Nanobody edits against a Hymenobacteraceae phosphatase-family protein

A histidine with two arginines close by marks the polar part of this site, which otherwise has plenty of hydrophobic helix surface. The target is a phosphatidic acid phosphatase type 2/haloperoxidase domain-containing protein from Hymenobacteraceae, and the binder is a 116-residue nanobody.

Target sequence: MKRQLWLILAFVFIPLFIKAQDGSASPYKTDWLRDGAVVAGSIGATVAGNILIENKDRVTETELAGLRKEDVNSFDRFVAGNYSTRAENTSDYFFYGSFIAPLALLLDNDIKQNAPQVYLLYGQVLSIAGGLYSMTAGLTARKRPYLYTEDAPIGIRTDKQATNSFYAGHTAATAAATFFLAKVYHDFNPDSPARPFIWAAAATVPATVAYLRMRAGKHFLSDNLVGYGVGTAIGILVPELHRKDSRISLLPESTQLYDGMALVYTF

Starting nanobody: QLQLVESGGGLVQAGGSMRLSCAASGSVFLFLMGWHRQAPGKQRELVAAIFGGLTFYDDSVKGRFTISRDNTKNTVYLQMNSLKVEDTAVYYCARLKFFYDTPNYWGQGTQVTVSS

The two are predicted to dock like this:
Amino acid sequence: MKRQLWLILAFVFIPLFIKAQDGSASPYKTDWLRDGAVVAGSIGATVAGNILIENKDRVTETELAGLRKEDVNSFDRFVAGNYSTRAENTSDYFFYGSFIAPLALLLDNDIKQNAPQVYLLYGQVLSIAGGLYSMTAGLTARKRPYLYTEDAPIGIRTDKQATNSFYAGHTAATAAATFFLAKVYHDFNPDSPARPFIWAAAATVPATVAYLRMRAGKHFLSDNLVGYGVGTAIGILVPELHRKDSRISLLPESTQLYDGMALVYTF
Amino acid sequence: QLQLVESGGGLVQAGGSMRLSCAASGSVFLFLMGWHRQAPGKQRELVAAIFGGLTFYDDSVKGRFTISRDNTKNTVYLQMNSLKVEDTAVYYCARLKFFYDTPNYWGQGTQVTVSS
């Protein structure tokens, strides 16, 4: 029996969205309309991105025959031709483990009392990460490192997913989850001596995933660096922008000259 | 393990209509579901997709094909009207990846043949 692994509410459920409540001990503020709109937009982007991926042309056998490792930029070239199902499977354990790791926050009583709010933010983190990855992979066509070896089966080298190298989705999602865990722990426990160890663990797990994805031939080093950076930014900034005392705000802005968003720093 | 079983294919004359069904062993709700087709000598291509209230159609079938689902029966449909000989293909139901590098899940396919 397979549970739905995405418990992030699709925007079709927005009218049924459970309103997150700000607890008295919580450093965060949430709004169901604003936060629901962000989730809905992010799910829409995820859908659009996956449709773009499915519309990509497949790599042809003629193209595969013409691939040369020397054509890969020198920074990434050492990854070209890697292929390992063991590394891929191992990275999946870290990836799925990272999704459930933020449930450990429920061991903290103050977090537990604010669980609906905290896991609304987590859903927002995951939906934003999914939307950014899916759109980027749908709009790009970077060939994965495993296309550069005949050790990889022809079926996977000609599959539509073979051009989803940019950027590393497993690494981004893992970083988003682990840094979300560390950030929320930090914000509820700003004086805890455990924080350096939790931050270190949060940084190490996605780095391990990045290494395993390179060994598997799924992504180049540059794909993983971008994925790590994007995932880290999402995991930290989503909670930070929801702080009651945040010095950084993202606000809609409409003037005679432009419509858009403004990033506001309050000092 | 998710199983997808297509049905409803067969032989039809050009200008005719046909409805394909895809019975899933699990929920189709909150999943990106799609119909693909593969004509002889061609790549498998996305024809239509559905997620929640959102639908997508390839330009070659827009206005002629309609994708829908019944969440209580875990079934996805493809209504094909004004069929053309060029629509002749094996049609596959799929649960498309939605979350990072997870695999797509495919049905076995059903043959649709449009005769002139």

Numbering runs sequentially along each chain and follows no antibody scheme. Every structure and outcome here is a computed view of the interface, not a lab measurement. Each design is built on the best so far, which I'll call the working design, and compared with it.

The first design makes L54Y in CDR2. For binding to the target, the edit is predicted to be harmful. Binder L54 has no steady partner, and with the larger tyrosine the complex cannot be placed reliably. The contacts don't explain why.

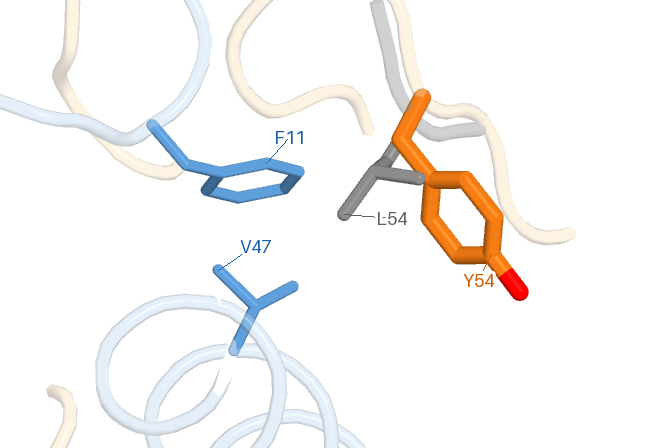
L54Y is laid onto the earlier pose near target F11 and V47, with the old side chain gray, the new one orange and target residues blue. Here and below, any dashes link polar atoms that lie close in one sampled model; a bond that most other predictions lack is treated as absent in the text.

With F98Y and D101F together in CDR3, predicted association with the target seems to deteriorate. Binder F98 originally rests on target T46 and V47, while D101 forms salt bridges with target R144 and R213 and hydrogen bonds with Y133 and H219. The variant has no dependable pose. Losing the charge is a plausible cause, but the new hydroxyl at 98 could also contribute.

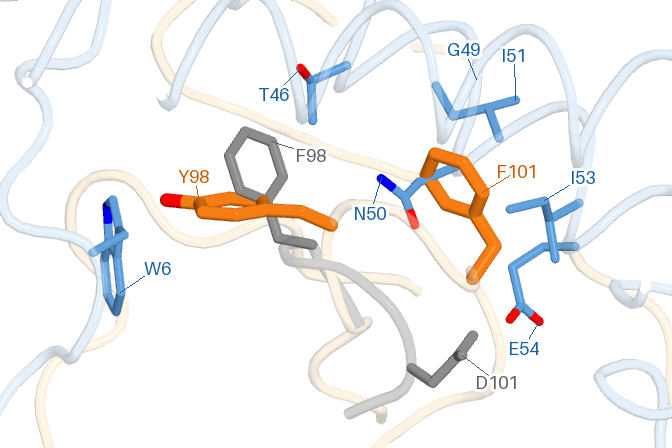
F98Y and D101F are laid onto the earlier pose, with target W6, T46, N50 and E54 among the residues drawn.

Next come L30G in CDR1 and F98P in CDR3. I'd call the pair a predicted loser for binding the target. Binder L30 starts against target F13, and F98 against T46 and V47; afterwards the placement is uncertain. Both edits remove hydrophobic surface, and glycine loosens a backbone while proline constrains it, so either could be responsible.

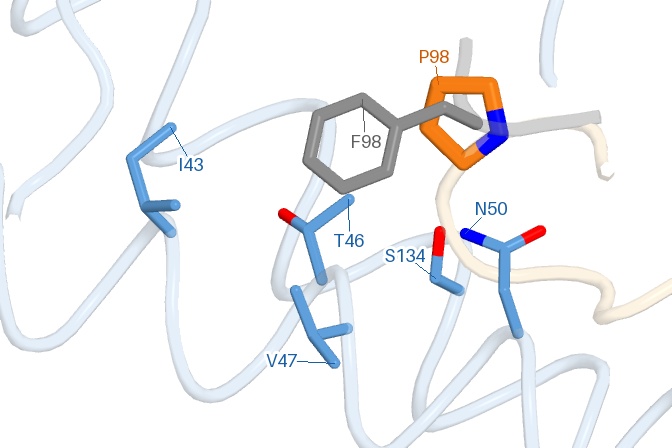
F98P is laid onto the earlier pose near target I43, T46, V47 and N50.

The Y100L variant's modelled engagement with the target likely fades. This CDR3 tyrosine nestles among target F95, A129, G130, Y133, G169 and A173, and hydrogen-bonds to the G130 backbone. Leucine gives no trustworthy pose, presumably because it is too short to fill that pocket and has no hydroxyl.

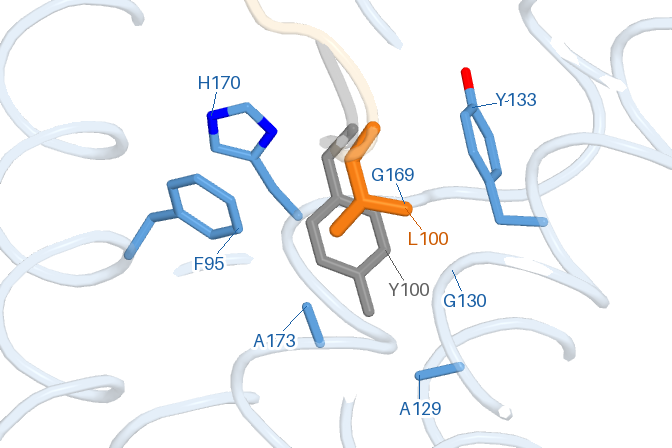
Y100L is shown with target F95, A129, G130, Y133, G169, H170 and A173.

It seems that the F31D variant, edited in CDR1, binds the target far more strongly than the working design in the prediction. Binder F31 leans on target W6, whereas aspartate finds no regular partner. Elsewhere, binder L32 leaves target N50, Q43 loses its hydrogen bond to the target R58 backbone, and binder R44 no longer sits near the like-charged R58. Relief of that repulsion may help, as may the added negative charge, though the contacts don't clearly explain so large a gain. F31D is carried forward.

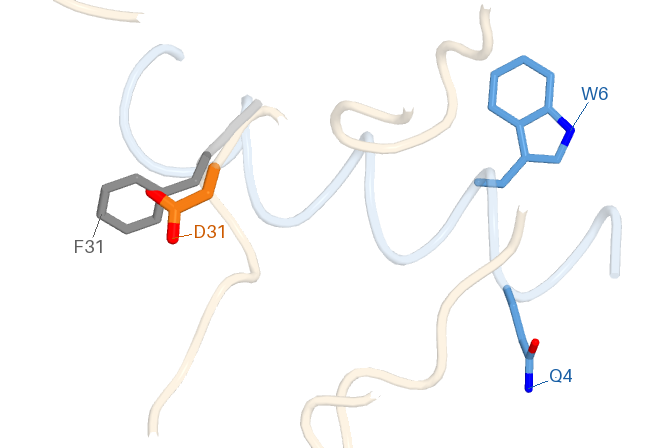
F31D is shown beside target Q4 and W6.

For binding to the target, T102D in CDR3 is predicted to be beneficial. Both residues hydrogen-bond through their backbone to target Q161, so that contact doesn't distinguish them. My inference is that another carboxylate suits a site rich in lysine and arginine. The working design now carries F31D and T102D.

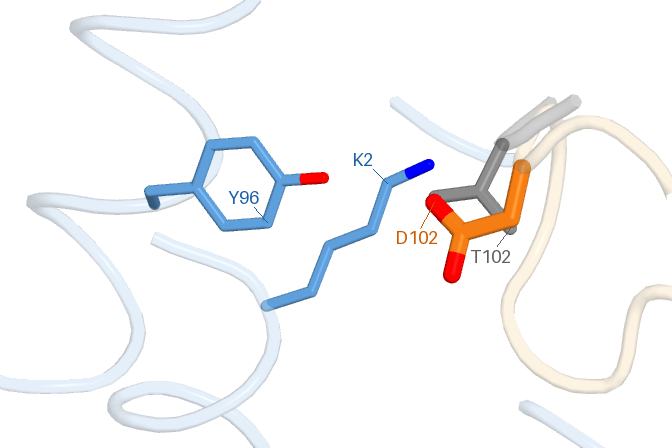
T102D is shown beside target K2 and Y96.

With D102G, computed association with the target seems to weaken. The backbone bond to target Q161 survives, suggesting that the side chain matters in its own right. Nearby packing also changes: binder F99 trades target F95 and Y96 for G130, and binder Y100 loses target Y133. Glycine may cost both useful charge and loop rigidity.

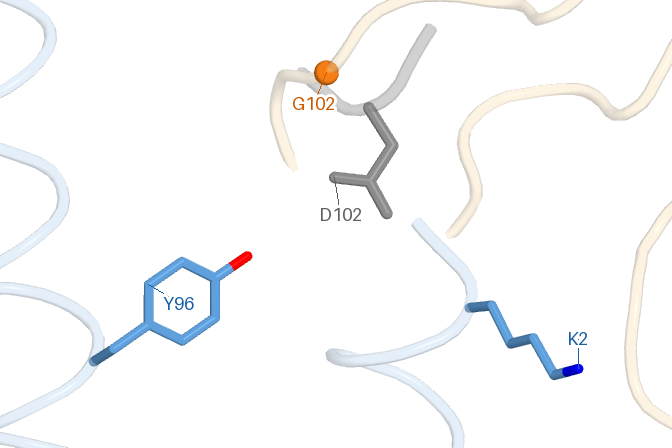
D102G is shown with target K2 and Y96.

I'd call D101H a heavy loser for predicted binding to the target. In the working design, binder D101 pairs with target R144 and R213 and lies against H170. With histidine, no reliable pose emerges. A bulkier, mostly neutral ring is probably a poor substitute for a carboxylate facing two arginines.

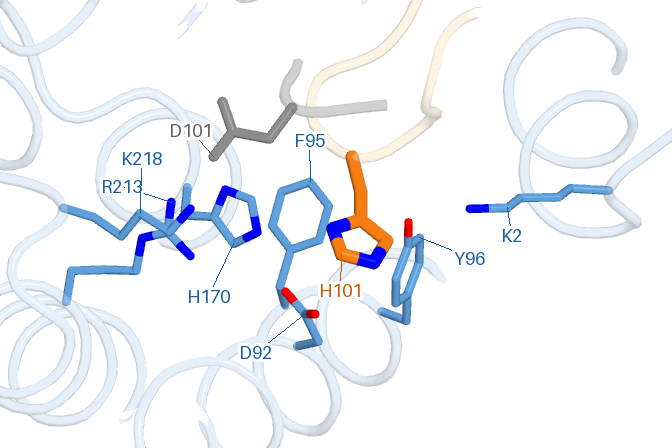
D101H is shown with target residues including F95, H170, R213 and K218.

The D102H variant's modelled engagement with the target likely fades sharply. The backbone bond to target Q161 dwindles to a glancing contact. Binder K97 also loses its hydrogen bond to target N50, and binder F99 leaves target Y96. New packing against target L5, L9 and I51 apparently cannot make up for the missing charge and disturbed loop.

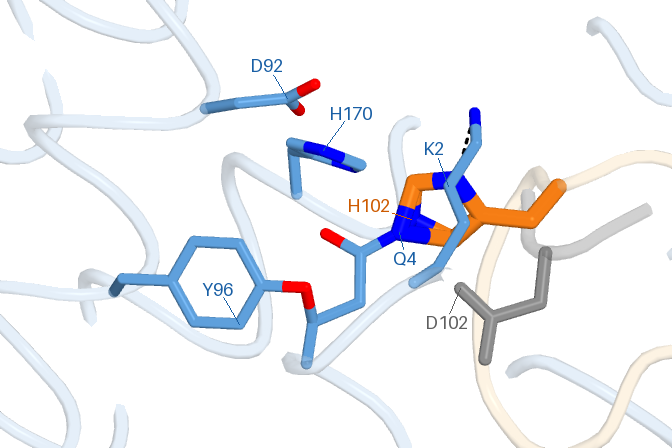
D102H is shown with target K2, Q4, D92, Y96 and H170.

The D101N variant is expected to bind the target far less strongly than the working design. Asparagine still lies against target H170 and even hydrogen-bonds to it, but both salt bridges vanish, and binder F99 loses target F95 and Y96. Because asparagine nearly matches aspartate in shape, this is good evidence that position 101 needs the charge itself.

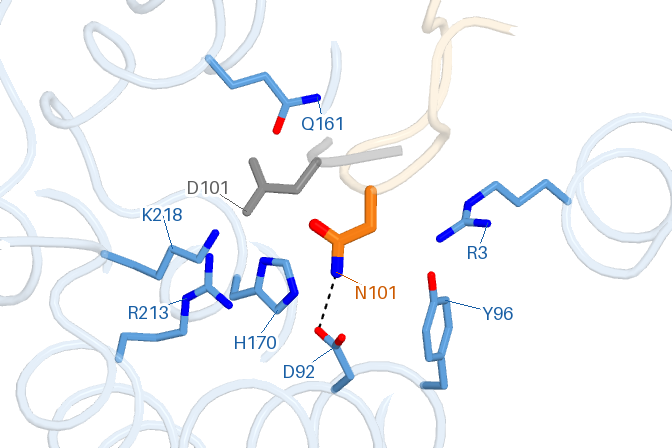
D101N is shown with target residues including Y96, Q161, H170 and R213.

For binding to the target, F98M with Y105N, both in CDR3, is predicted to be beneficial. Methionine keeps the packing against target T46 and V47, though the backbone bond from 98 to target N50 goes. Binder Y105 touches and hydrogen-bonds to target K2, while asparagine has no lasting contact. Binder Q43 regains its bond to the target R58 backbone, and D101 adds a backbone bond to target Q161. Flexible methionine may let the loop settle better, but neither edit can be credited alone. Both join the working design.

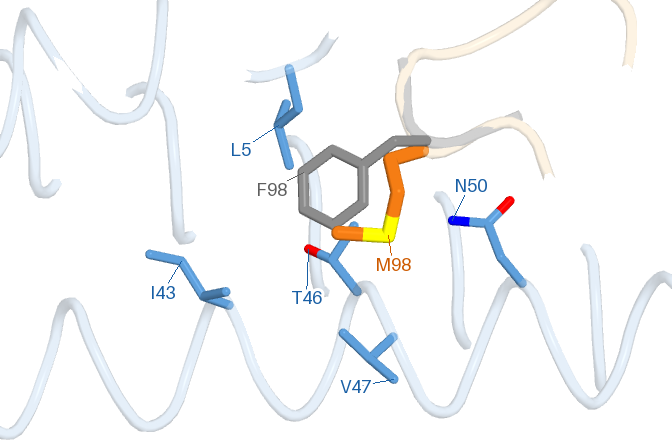
F98M is shown with target L5, I43, T46, V47 and N50.

With N104K in CDR3, predicted association seems to deteriorate badly. Binder N104 hydrogen-bonds to target E54, and lysine, despite its complementary charge, finds no steady partner. Binder K97 also loses target N50 and Q161, and binder A49 loses target I51. The short amide probably fits a geometry that the long lysine cannot.

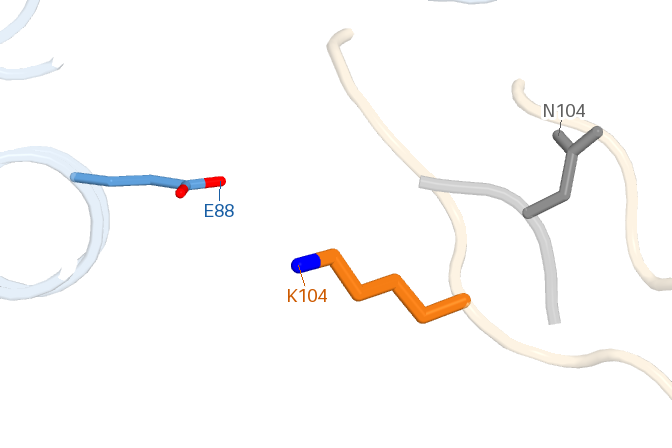
N104K is shown near target E88, with the old binder laid onto the new pose.

I'd call L30N with D31G, both in CDR1, a loser for computed binding. Binder L30 only grazes target W6, and neither D31 nor the two new residues hold a steady contact. Direct contacts therefore explain little; lost charge or a looser loop might matter, but the edits can't be separated.

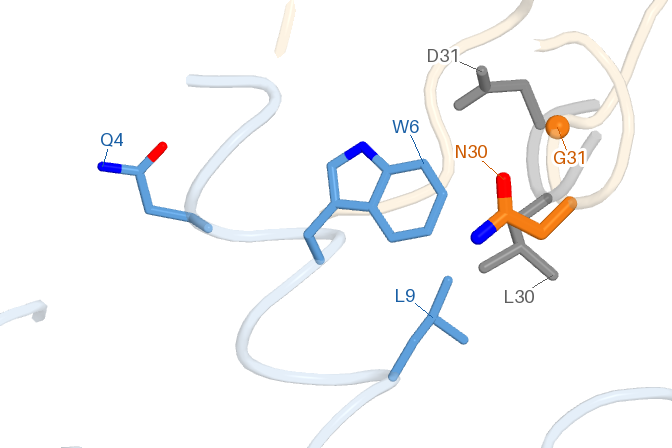
L30N and D31G are shown with target Q4, W6 and L9.

For the variant combining D31K and D102Y, modelled engagement likely falls steeply. Position 31 remains without a partner, and 102 loses its backbone bond to target Q161. The binder shifts: its F99 gains target G130, Y133 and G169, while its K97 loses N50 and Q161. Replacing two acids and adding a positive charge plausibly works against this basic site, though tyrosine's bulk may also count.

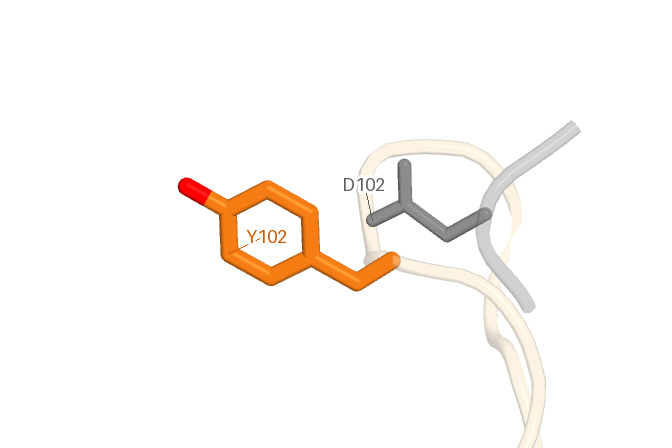
D102Y is shown with the old binder laid onto the new pose and no target residue close enough to draw.

The best design overall carries F31D, F98M, T102D and Y105N. It is predicted to bind far better than the start, and its interface is modelled with confidence.

Final nanobody: QLQLVESGGGLVQAGGSMRLSCAASGSVFLDLMGWHRQAPGKQRELVAAIFGGLTFYDDSVKGRFTISRDNTKNTVYLQMNSLKVEDTAVYYCARLKMFYDDPNNWGQGTQVTVSS

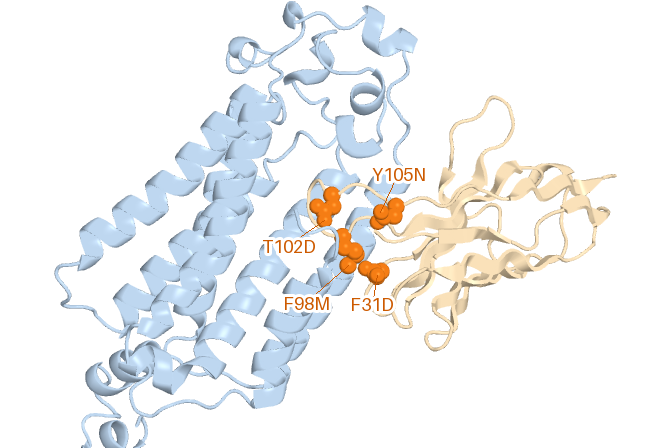
The final complex has the target in pale blue, the binder in pale orange and side chains that differ from the start as orange spheres.

The predictions favor an interface carried by CDR3. They want aspartate at binder 101 for target R144 and R213, tyrosine at 100 for the pocket around target F95 and Y133, and asparagine at 104 for target E54. Position 98 suits a hydrophobic side chain against target T46 and V47, with methionine doing well alongside N105. Binder K97 and F99 add contacts, as do F51 and F56 along target I43, V47 and I51, though none of these is varied here.

Aspartate is also favored at binder 31 and 102, even without a salt bridge. The things to avoid are neutralizing 101, giving up those other acids, shrinking Y100 to leucine, putting tyrosine at 54, and assuming that lysine at 104 will pair with the nearby glutamate.